The target was an ArnR1-like winged helix-turn-helix domain-containing protein from Nitrososphaerota.

Target sequence: MKYRSRTDITAQILEAANGGCTKAKIMYRTFLSYVQLRHYFVLLVEKDLLEYDGATQTYKTTDKGHRFIQAYNQIGGFIAARQERRGQQYQRAFKTR

Starting antibody Fv, with residues numbered sequentially along each chain: VH: QVQLQQSGADLVRPGASVKLSCTASGFTIINNVMHWVKQRPEQGLEWIGRIDPGDGSTKYAPKFQDKATLTADTSSNTAYLQLSSLTSEDTAVYYCGRAALLISWGQGTTLTVSS VL: DIVMTQSQKLMSTSVGDRVSITCKASQIFDDYLAWYQQKPGQSPKPLIYLTDERYTGVPDRFTGSGSGTDFTLTINNVQSDDLADYFCLQLIQTPLTFGAGTKLELK

Predicted complex (target, then binder):
Amino acid sequence: MKYRSRTDITAQILEAANGGCTKAKIMYRTFLSYVQLRHYFVLLVEKDLLEYDGATQTYKTTDKGHRFIQAYNQIGGFIAARQERRGQQYQRAFKTR
Amino acid sequence: QVQLQQSGADLVRPGASVKLSCTASGFTIINNVMHWVKQRPEQGLEWIGRIDPGDGSTKYAPKFQDKATLTADTSSNTAYLQLSSLTSEDTAVYYCGRAALLISWGQGTTLTVSS
Amino acid sequence: DIVMTQSQKLMSTSVGDRVSITCKASQIFDDYLAWYQQKPGQSPKPLIYLTDERYTGVPDRFTGSGSGTDFTLTINNVQSDDLADYFCLQLIQTPLTFGAGTKLELK
């Protein structure tokens, strides 16, 4: 079904924040509640995966954040062959955005 | 049950270096970002920096960039703060803290730099 | 750097009172503000995070509020055990920065 792991949600936040994005737009794009997003942002900023720009009030994915996304996609590709038949509709729905 | 046990008080001379320790029990530091904070009566609390023991990455306040070095030893579950070229301005209580929200604090280490 | 200002250095109160401790940021930032309590000779103890969420074990007479640049810690029905220093901390932009503190004492 539509369960998202913490790692899945992290990747989605970092993808949404690529190039700089407001908190409101990230929340909308990731389907997270305000409370959930606040907790993720504390962790992601601390881990240096995401950085806050006070001048624009936006969040931007760091170089380390991009390496996280690359590793995430590699892991998904490594195991996707086993799950591909069941997950195709799910993956297409997210990718067509 | 979560505890951060810091090394004891230290008295050092100007120009020396010191390495303060913070040993965790009840959790493993490899899974937690560790912070260091300096406290002086006149200056209050100052964030020194943080270390992620999982990948060794660090971030420092600019004021401490050339003063402090954060390291961690996951096998002993211990975080370290090294302070170099000590001056009287480094006399303070130093705290270690667990995670972004500083949910757990060590008991503090008093460092005195005296000629 | 985001400067956090606690304009009240000292507040006098009585047991049973309601007190409000303020913290003002030098610029608008998101709501990643925390409050800590510190007693003499002790390390800081967490009270509030994310402006308005209590840490586990913190009595509900401690409440946090605010947005933008103006934040408040409110202590309802002050107890003698609440007499301490209180600090705010912003958690979103490095360097992380603390307020200078507000001491709460008995009249």
């Amino acid at each position: 079904m539509k369960y998202r792991s913490r790692t899945d949600i992290t990747a989605q936040i970092l993808e949404a924040a690529n190039g700089g994005c407001t908190k409101a737009k990230i929340m909308y794009r990731t389907f997270l509640s305000y409370v959930q997003l606040r907790h993720y942002f504390v962790l992601l900023v601390e881990k240096d995966l995401l950085e806050y720009d006070g001048a624009t009030q936006t969040y931007k994915t760091t170089d380390k954040g991009h390496r996280f996304i690359q590793a995430y996609n590699q892991i998904g590709g490594f195991i996707a062959a086993r799950q591909e038949r069941r997950g195709q509709q799910y993956q297409r729905a997210f990718k067509t955005r | 049950q979560v505890q951060l046990q810091q090394s004891g008080a230290d008295l050092v001379r100007p120009g020396a270096s010191v390495k303060l320790s913070c040993t965790a029990s009840g959790f493993t530091i490899i899974n937690n970002v560790m912070h260091w904070v300096k406290q002086r009566p006149e200056q209050g609390l100052e964030w020194i920096g943080r270390i992620d023991p999982g990948d060794g990455s660090t971030k420092y306040a600019p004021k401490f960039q050339d003063k402090a070095t954060l390291t961690a030893d996951t096998s002993s579950n211990t975080a370290y703060l090294q302070l170099s070229s000590l001056t009287s301005e480094d006399t303070a209580v130093y705290y270690c803290g667990r995670a972004a929200l500083l949910i757990s604090w060590g008991q503090g280490t008093t460092l005195t730099v005296s000629s | 750097d985001i400067v956090m200002t606690q304009s009240q250095k000292l507040m006098s109160t009585s047991v049973g009172d309601r007190v409000s401790i303020t913290c003002k940021a030098s610029q608008i930032f998101d709501d990643y503000l925390a409050w800590y309590q510190q007693k003499p000779g002790q390390s800081p103890k967490p009270l509030i995070y994310l402006t308005d969420e209590r840490y586990t074990g913190v009595p509900d007479r401690f409440t946090g509020s605010g947005s933008g640049t103006d934040f408040t810690l409110t202590i309802n029905n002050v107890q003698s055990d609440d007499l301490a220093d209180y600090f705010c901390l912003q958690l979103i932009q490095t360097p992380l920065t603390f307020g200078a503190g507000t001491k709460l004492e008995l009249k």

Every structure and every effect on binding reported here was computed, not measured: a structure prediction model placed the chains together, and its scoring of the interface decided each call.

The first round combined two light-chain substitutions, Asp30Trp and Tyr49Ala. Asp30, in CDR-L1, packed on target Lys23, formed a salt bridge with it and hydrogen-bonded to target Tyr59. Tyr49, a framework residue, made only slight contact with target His39. After Asp30Trp and Tyr49Ala, the binder was predicted to show parity in affinity with the parent sequence, which stayed as it was. Trp30 still packed on Lys23, but without a charge to pair with it, and Ala49 touched nothing steadily. New light-chain contacts, Gln27 on target Gly54 and the Ile28 backbone to target Tyr52, may have offset the missing polar ones.

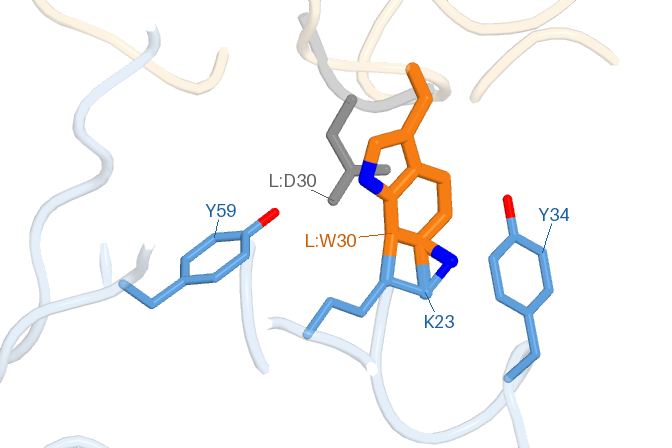
Light-chain Asp30Trp, with the old side chain in gray, the new one in orange and target residues Lys23, Tyr34 and Tyr59 in blue. The close-ups each come from a single predicted structure, whose polar contacts are dashed; some don't hold up in repeat predictions, and the text doesn't count them.

The next round made one substitution in CDR-L2, light-chain Leu50Gln. Leu50 packed on target Arg38 and His39, and its backbone hydrogen-bonded to Arg38. With Leu50Gln, predicted binding stayed put, and the parent sequence was kept. Gln50 preserved the backbone bond and the packing on Arg38, though not the contact with His39. The retained backbone bond probably made the side chain's change in polarity easier to absorb.

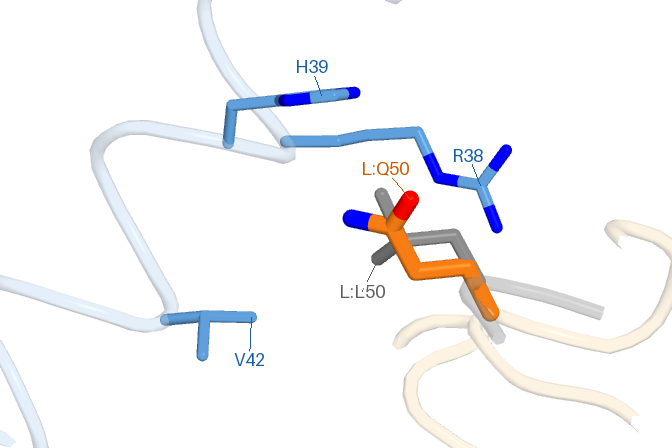
Light-chain Leu50Gln beside target residues Arg38, His39 and Val42.

Heavy-chain Ser57Gln and light-chain Ile92Phe were then tested together. Ser57, in CDR-H2, lightly touched target Lys64, while Ile92, in CDR-L3, packed on target Val45, Tyr52 and Tyr59. Following Ser57Gln and Ile92Phe, binding to the target was predicted to be reduced, and neither was kept. Gln57 gained hydrogen bonds to target Asp48 and Lys64, but Phe92 packed only on Tyr52, and heavy-chain Arg50 lost its bond to the backbone of Val45. The larger aromatic ring may have fitted this pocket less well than isoleucine, although the pair was not separated.

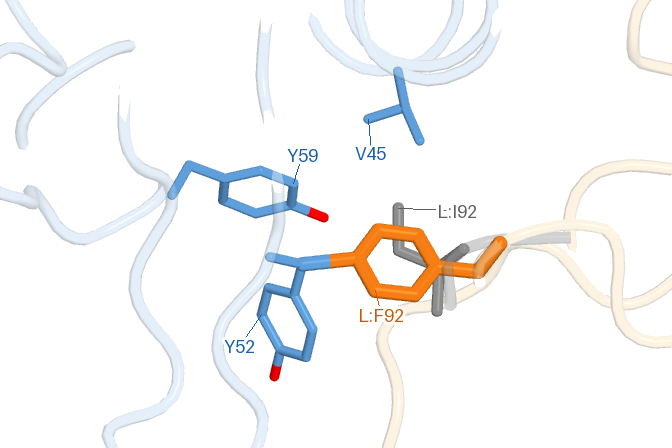
Light-chain Ile92Phe beside target residues Val45, Tyr52 and Tyr59.

Three substitutions came next: heavy-chain Ala100Glu with light-chain Tyr32Pro and Tyr55His. Ala100, in CDR-H3, packed on target Glu46 and hydrogen-bonded to it through its backbone. Tyr32, in CDR-L1, packed on target Arg38, Phe41 and Val42; Tyr55, in CDR-L2, had no steady contact. For the variant Ala100Glu, Tyr32Pro and Tyr55His, the predicted affinity change was a large loss, so the parent sequence stood. Glu100 formed a salt bridge with target Arg6 and packed on target Leu43, but Pro32 reached only Val42, and light-chain Glu53 lost its contacts with Arg38 and His39. Placing an acid next to Glu46 may have been unfavorable; the shares of the three changes remain unknown.

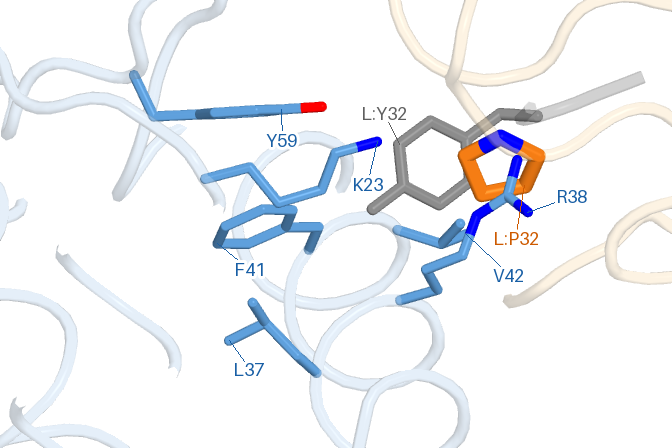
Light-chain Tyr32Pro beside target residues Lys23, Leu37, Arg38, Phe41, Val42 and Tyr59.

Light-chain Asp31Gln followed on its own. Asp31, in CDR-L1, formed salt bridges with target Lys23 and Arg38 and hydrogen-bonded to target Tyr34. With Asp31Gln, the binder was predicted to rank alongside the parent sequence, which was retained. Gln31 kept the bond to Tyr34 but, being uncharged, gave up both salt bridges. Neighboring acids, Asp30 near Lys23 and Asp52 and Glu53 near Arg38, probably made this charge redundant.

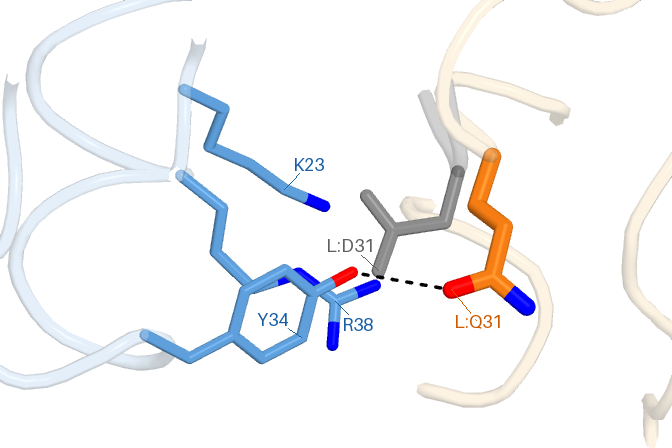
Light-chain Asp31Gln beside target residues Lys23, Tyr34 and Arg38.

Another single substitution, light-chain Glu53Pro, altered CDR-L2. Glu53 formed a salt bridge with target Arg38 and a hydrogen bond to target His39. After Glu53Pro, the binder was predicted to show parity in affinity with the parent sequence, and no change was adopted. Pro53 made only slight contact with Arg38. The salt bridge from light-chain Asp52 to the same arginine may have compensated.

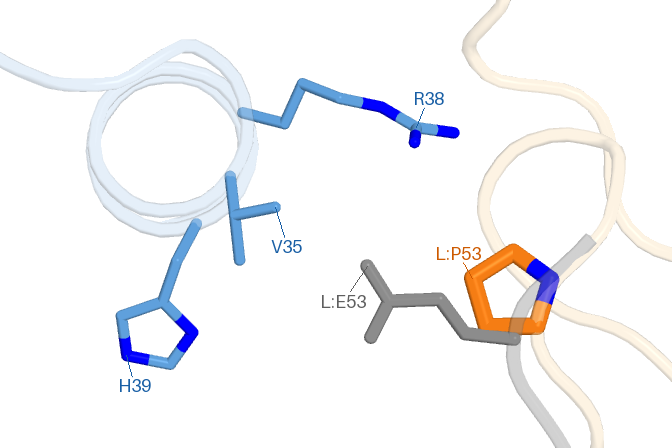
Light-chain Glu53Pro beside target residues Val35, Arg38 and His39.

Heavy-chain Asp52Gly was paired with light-chain Phe29His. Asp52, in CDR-H2, formed a salt bridge with target Lys47; Phe29, in CDR-L1, lightly touched target Tyr52. With Asp52Gly and Phe29His, predicted binding went down, and both were dropped. Gly52 had no steady contact, whereas His29 touched Tyr52 much as phenylalanine had. The backbone of heavy-chain Asn31 did hydrogen-bond to Lys47, but this probably could not replace the missing negative charge.

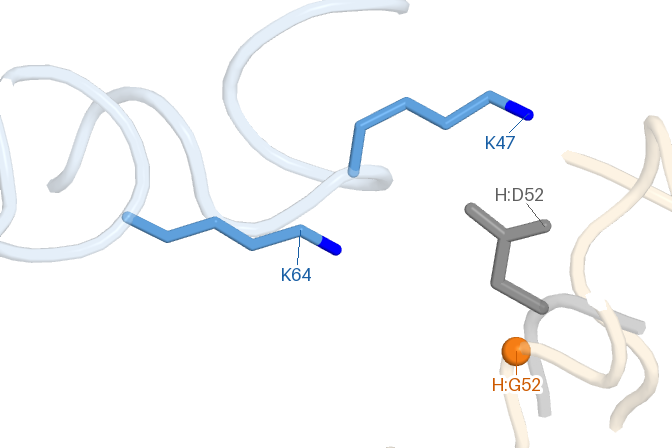
Heavy-chain Asp52Gly beside target residues Lys47 and Lys64.

Heavy-chain Ala99Glu and light-chain Asp31Gly were introduced together. Ala99, in CDR-H3, made slight contact with target Glu46, while Asp31 held the salt bridges to Lys23 and Arg38 and the bond to Tyr34 described above. Following Ala99Glu and Asp31Gly, binding to the target was predicted to be unaltered, and the parent sequence remained. Glu99 still only grazed Glu46, and Gly31 had no steady contact. The result again suggested that the charge of Asp31 was dispensable.

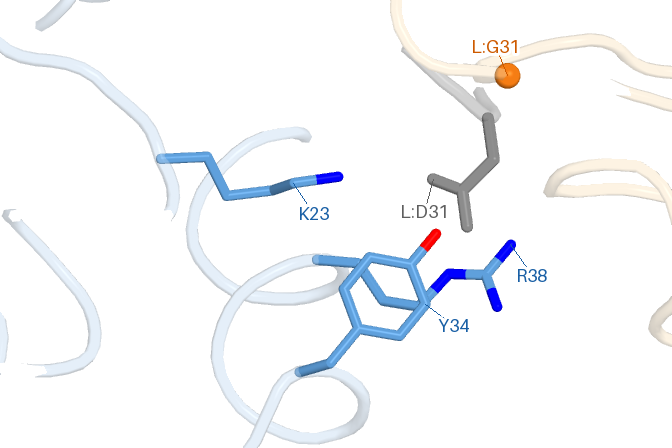
Light-chain Asp31Gly beside target residues Lys23, Tyr34 and Arg38.

Asp31Gly then returned alongside light-chain Tyr32Ala. At this point Asp31 still contacted Lys23, Arg38 and Tyr34, and Tyr32 still packed on Arg38, Phe41 and Val42. For the variant Asp31Gly and Tyr32Ala, the predicted change was a gain in affinity, and both substitutions were carried into a new parent sequence. Gly31 and Ala32 made only slight contacts, with Tyr34 and Val42, but the backbones of Ile28 and Asp30 gained hydrogen bonds to target Tyr52 and Tyr34. The smaller side chains may have let CDR-L1 settle closer to the target, though neither change was credited alone.

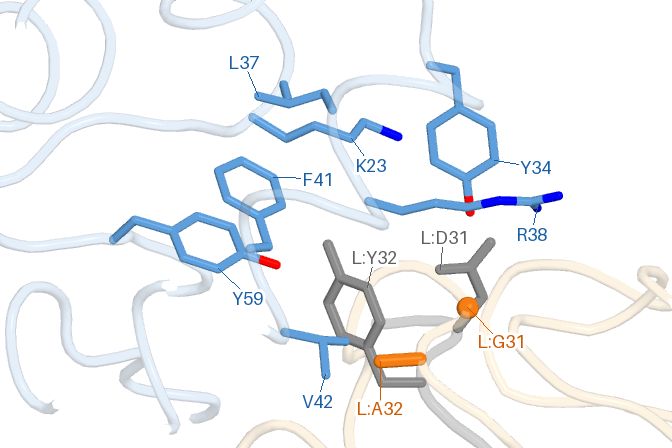
Light-chain Asp31Gly and Tyr32Ala beside target residues Lys23, Tyr34, Leu37, Arg38, Phe41, Val42 and Tyr59.

On this parent sequence, light-chain Tyr49Glu and Leu50Pro were combined. Tyr49 now packed on target His39; Leu50 packed on Arg38 and His39 and held its backbone bond to Arg38. With Tyr49Glu and Leu50Pro, the binder was predicted to rank below the parent sequence, and both were discarded. Pro50 kept the packing but not the backbone bond, and Glu49 had no steady contact. Loss of that bond may have contributed, even though light-chain Thr51 gained one to Arg38.

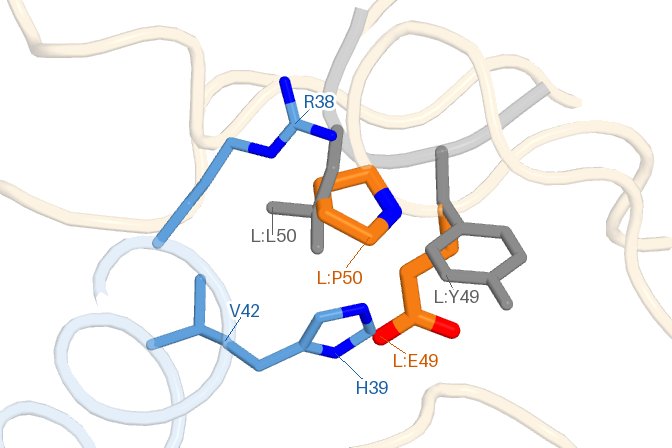
Light-chain Tyr49Glu and Leu50Pro beside target residues Arg38, His39 and Val42.

Light-chain Thr51Ala tested the adjoining CDR-L2 position, where Thr51 made only slight contact with target Arg38. After Thr51Ala, the binder was predicted to show parity in affinity with the parent sequence, which was left unchanged. Ala51 had no steady contact, and little appeared to depend on the original hydroxyl group.

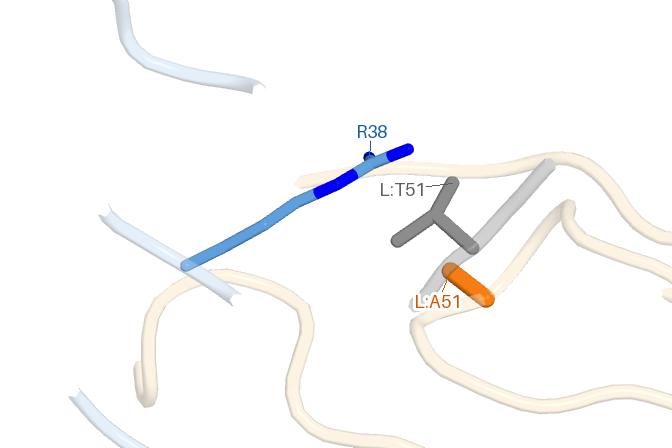
Light-chain Thr51Ala beside target residue Arg38.

Heavy-chain Ala99Leu revisited CDR-H3, where Ala99 only grazed target Glu46. With Ala99Leu, predicted binding went up, and the substitution joined Asp31Gly and Tyr32Ala in the parent sequence. Leu99 itself still touched Glu46 only slightly. Elsewhere, heavy-chain His35 packed on Glu46, heavy-chain Leu101 on target Val42 and light-chain Phe29 on target Tyr52, while Ala100 lost its contacts with Glu46. The larger nonpolar side chain may have acted indirectly by steadying the loop; its own contacts did not explain the gain.

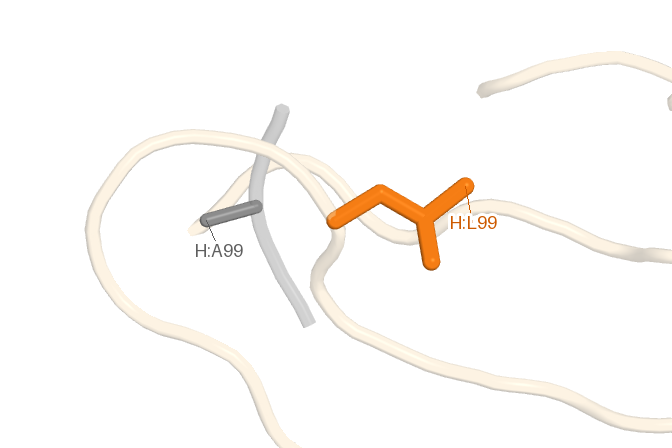
Heavy-chain Ala99Leu, with the old binder laid onto the new pose and no target residue close enough to be drawn.

Light-chain Asp30Glu, Leu50Gln and Tyr55Asn were then made together. Asp30 packed on Lys23 and Tyr59, formed a salt bridge with Lys23, and hydrogen-bonded to Tyr59 and, through its backbone, to Tyr34. Leu50 retained its contacts with Arg38 and His39, and Tyr55 had none. Following Asp30Glu, Leu50Gln and Tyr55Asn, binding to the target was predicted to be enhanced, and all three were carried forward. Glu30 kept the salt bridge and both packed on and hydrogen-bonded to Tyr34; Gln50 preserved its predecessor's contacts, and Asn55 remained without any. The longer acid may have served Lys23 and Tyr34 together, but the three effects were not isolated.

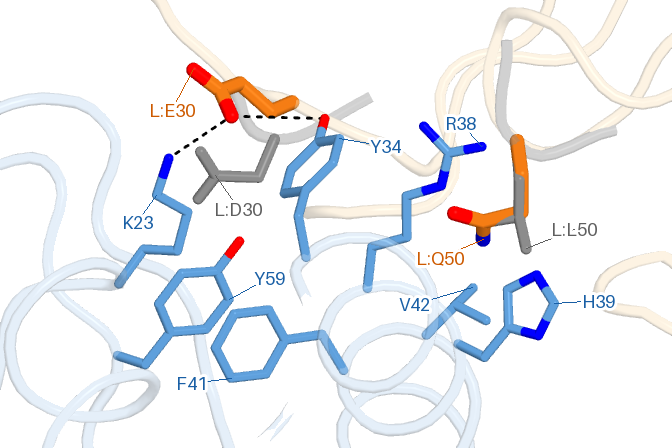
Light-chain Asp30Glu and Leu50Gln beside target residues Lys23, Tyr34, Arg38, His39, Phe41, Val42 and Tyr59.

Heavy-chain Ala100Val and light-chain Ile28Val followed. Ala100 now packed on Val42; Ile28 packed on target Gln57, and its backbone hydrogen-bonded to Tyr52. For the variant Ala100Val and Ile28Val, the predicted affinity change was nil, and the parent sequence was retained. Val100 packed on Val42 and Glu46, and Val28 reproduced the contacts of isoleucine. Heavy-chain Asp52, however, lost its salt bridge with target Lys64. Both substitutions were modest changes between nonpolar side chains, which may explain the tolerance.

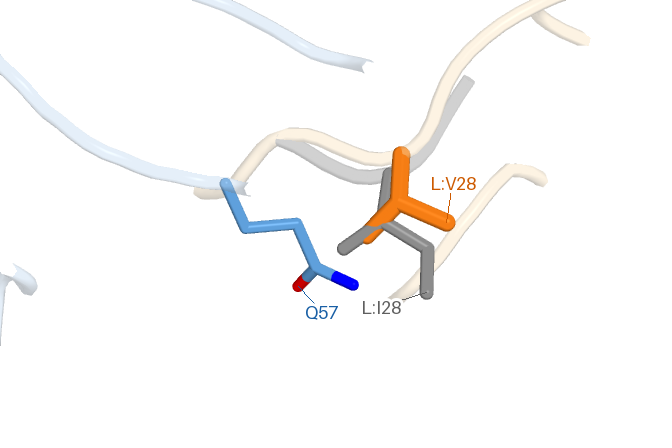
Light-chain Ile28Val beside target residue Gln57.

Three heavy-chain substitutions were made at once: Asp52Arg, Lys59Trp and Leu101Trp. Asp52 packed on Lys47 and formed salt bridges with Lys47 and Lys64; Lys59 paired with target Asp48; Leu101 packed on His39, Val42 and Leu43. With Asp52Arg, Lys59Trp and Leu101Trp, the binder was predicted to rank far below the parent sequence, and none was adopted. The model gave no dependable placement, so new contacts could not be described. Putting a positive charge opposite two lysines was a likely contributor.

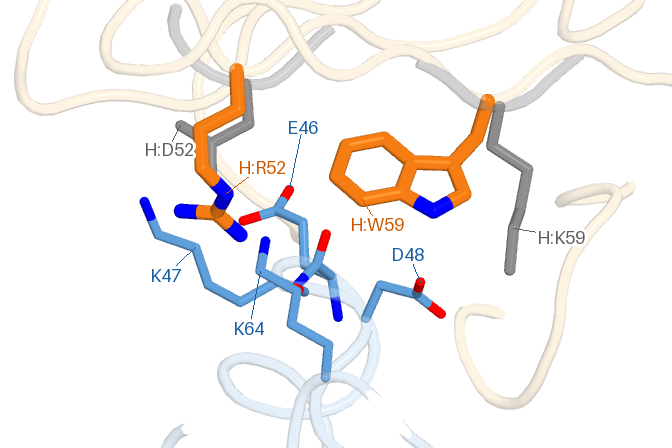
Heavy-chain Asp52Arg and Lys59Trp, with the variant laid onto the earlier design's pose, beside target residues Glu46, Lys47, Asp48 and Lys64.

Heavy-chain Val33Thr was joined by light-chain Asp52Arg. Val33, in CDR-H1, packed on Glu46 and Lys47; light-chain Asp52 formed a salt bridge with Arg38. After Val33Thr and Asp52Arg, the binder was predicted to show a loss in affinity relative to the parent sequence, and both were rejected. Thr33 packed only on Glu46, while Arg52 sat near Arg38 with the same charge. That repulsion probably contributed, but the pair was not separated.

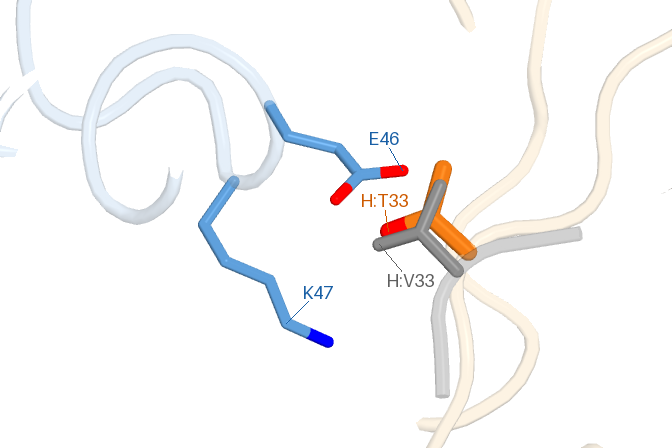
Heavy-chain Val33Thr beside target residues Glu46 and Lys47.

The best design overall carried heavy-chain Ala99Leu and light-chain Asp30Glu, Asp31Gly, Tyr32Ala, Leu50Gln and Tyr55Asn. Its predicted affinity was far above that of the starting sequence, with a confidently modelled interface.

Final design: VH: QVQLQQSGADLVRPGASVKLSCTASGFTIINNVMHWVKQRPEQGLEWIGRIDPGDGSTKYAPKFQDKATLTADTSSNTAYLQLSSLTSEDTAVYYCGRLALLISWGQGTTLTVSS VL: DIVMTQSQKLMSTSVGDRVSITCKASQIFEGALAWYQQKPGQSPKPLIYQTDERNTGVPDRFTGSGSGTDFTLTINNVQSDDLADYFCLQLIQTPLTFGAGTKLELK

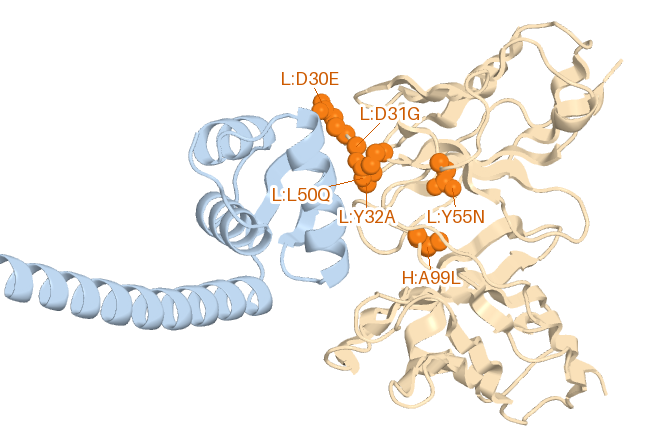
The whole final complex, with the target in pale blue, the binder in pale orange and side chains that differ from the start shown as orange spheres.

The predictions favored a binder that matched the target's charges. Heavy-chain position 52 called for an acid facing Lys47 and Lys64, and light-chain position 52 an acid facing Arg38; variants without them fared worse, though always alongside other changes. Heavy-chain Asp55 and Lys59 added pairings with Lys64 and Asp48. At light-chain position 30, an acid suited Lys23, and glutamate featured in a favorable combination, but tryptophan's parity showed that the charge was not strictly required.

Not every salt bridge mattered equally: light-chain positions 31 and 53 tolerated its loss. Small residues at light-chain positions 31 and 32 were favored as a pair, whereas proline at 32 appeared only in a poor combination. Light-chain position 50 accepted leucine or glutamine, both with the backbone bond to Arg38; proline there was doubtful.

Nonpolar side chains suited the area around Val42 and Tyr52. Leucine at heavy-chain position 99 was favored, alanine or valine at 100 was acceptable, and isoleucine at light-chain position 92 appeared safer than phenylalanine. The main things to avoid were positive charges facing Arg38, Lys47 or Lys64, and, more tentatively, an acid at heavy-chain position 100 near Glu46 or bulky aromatic replacements in closely packed positions.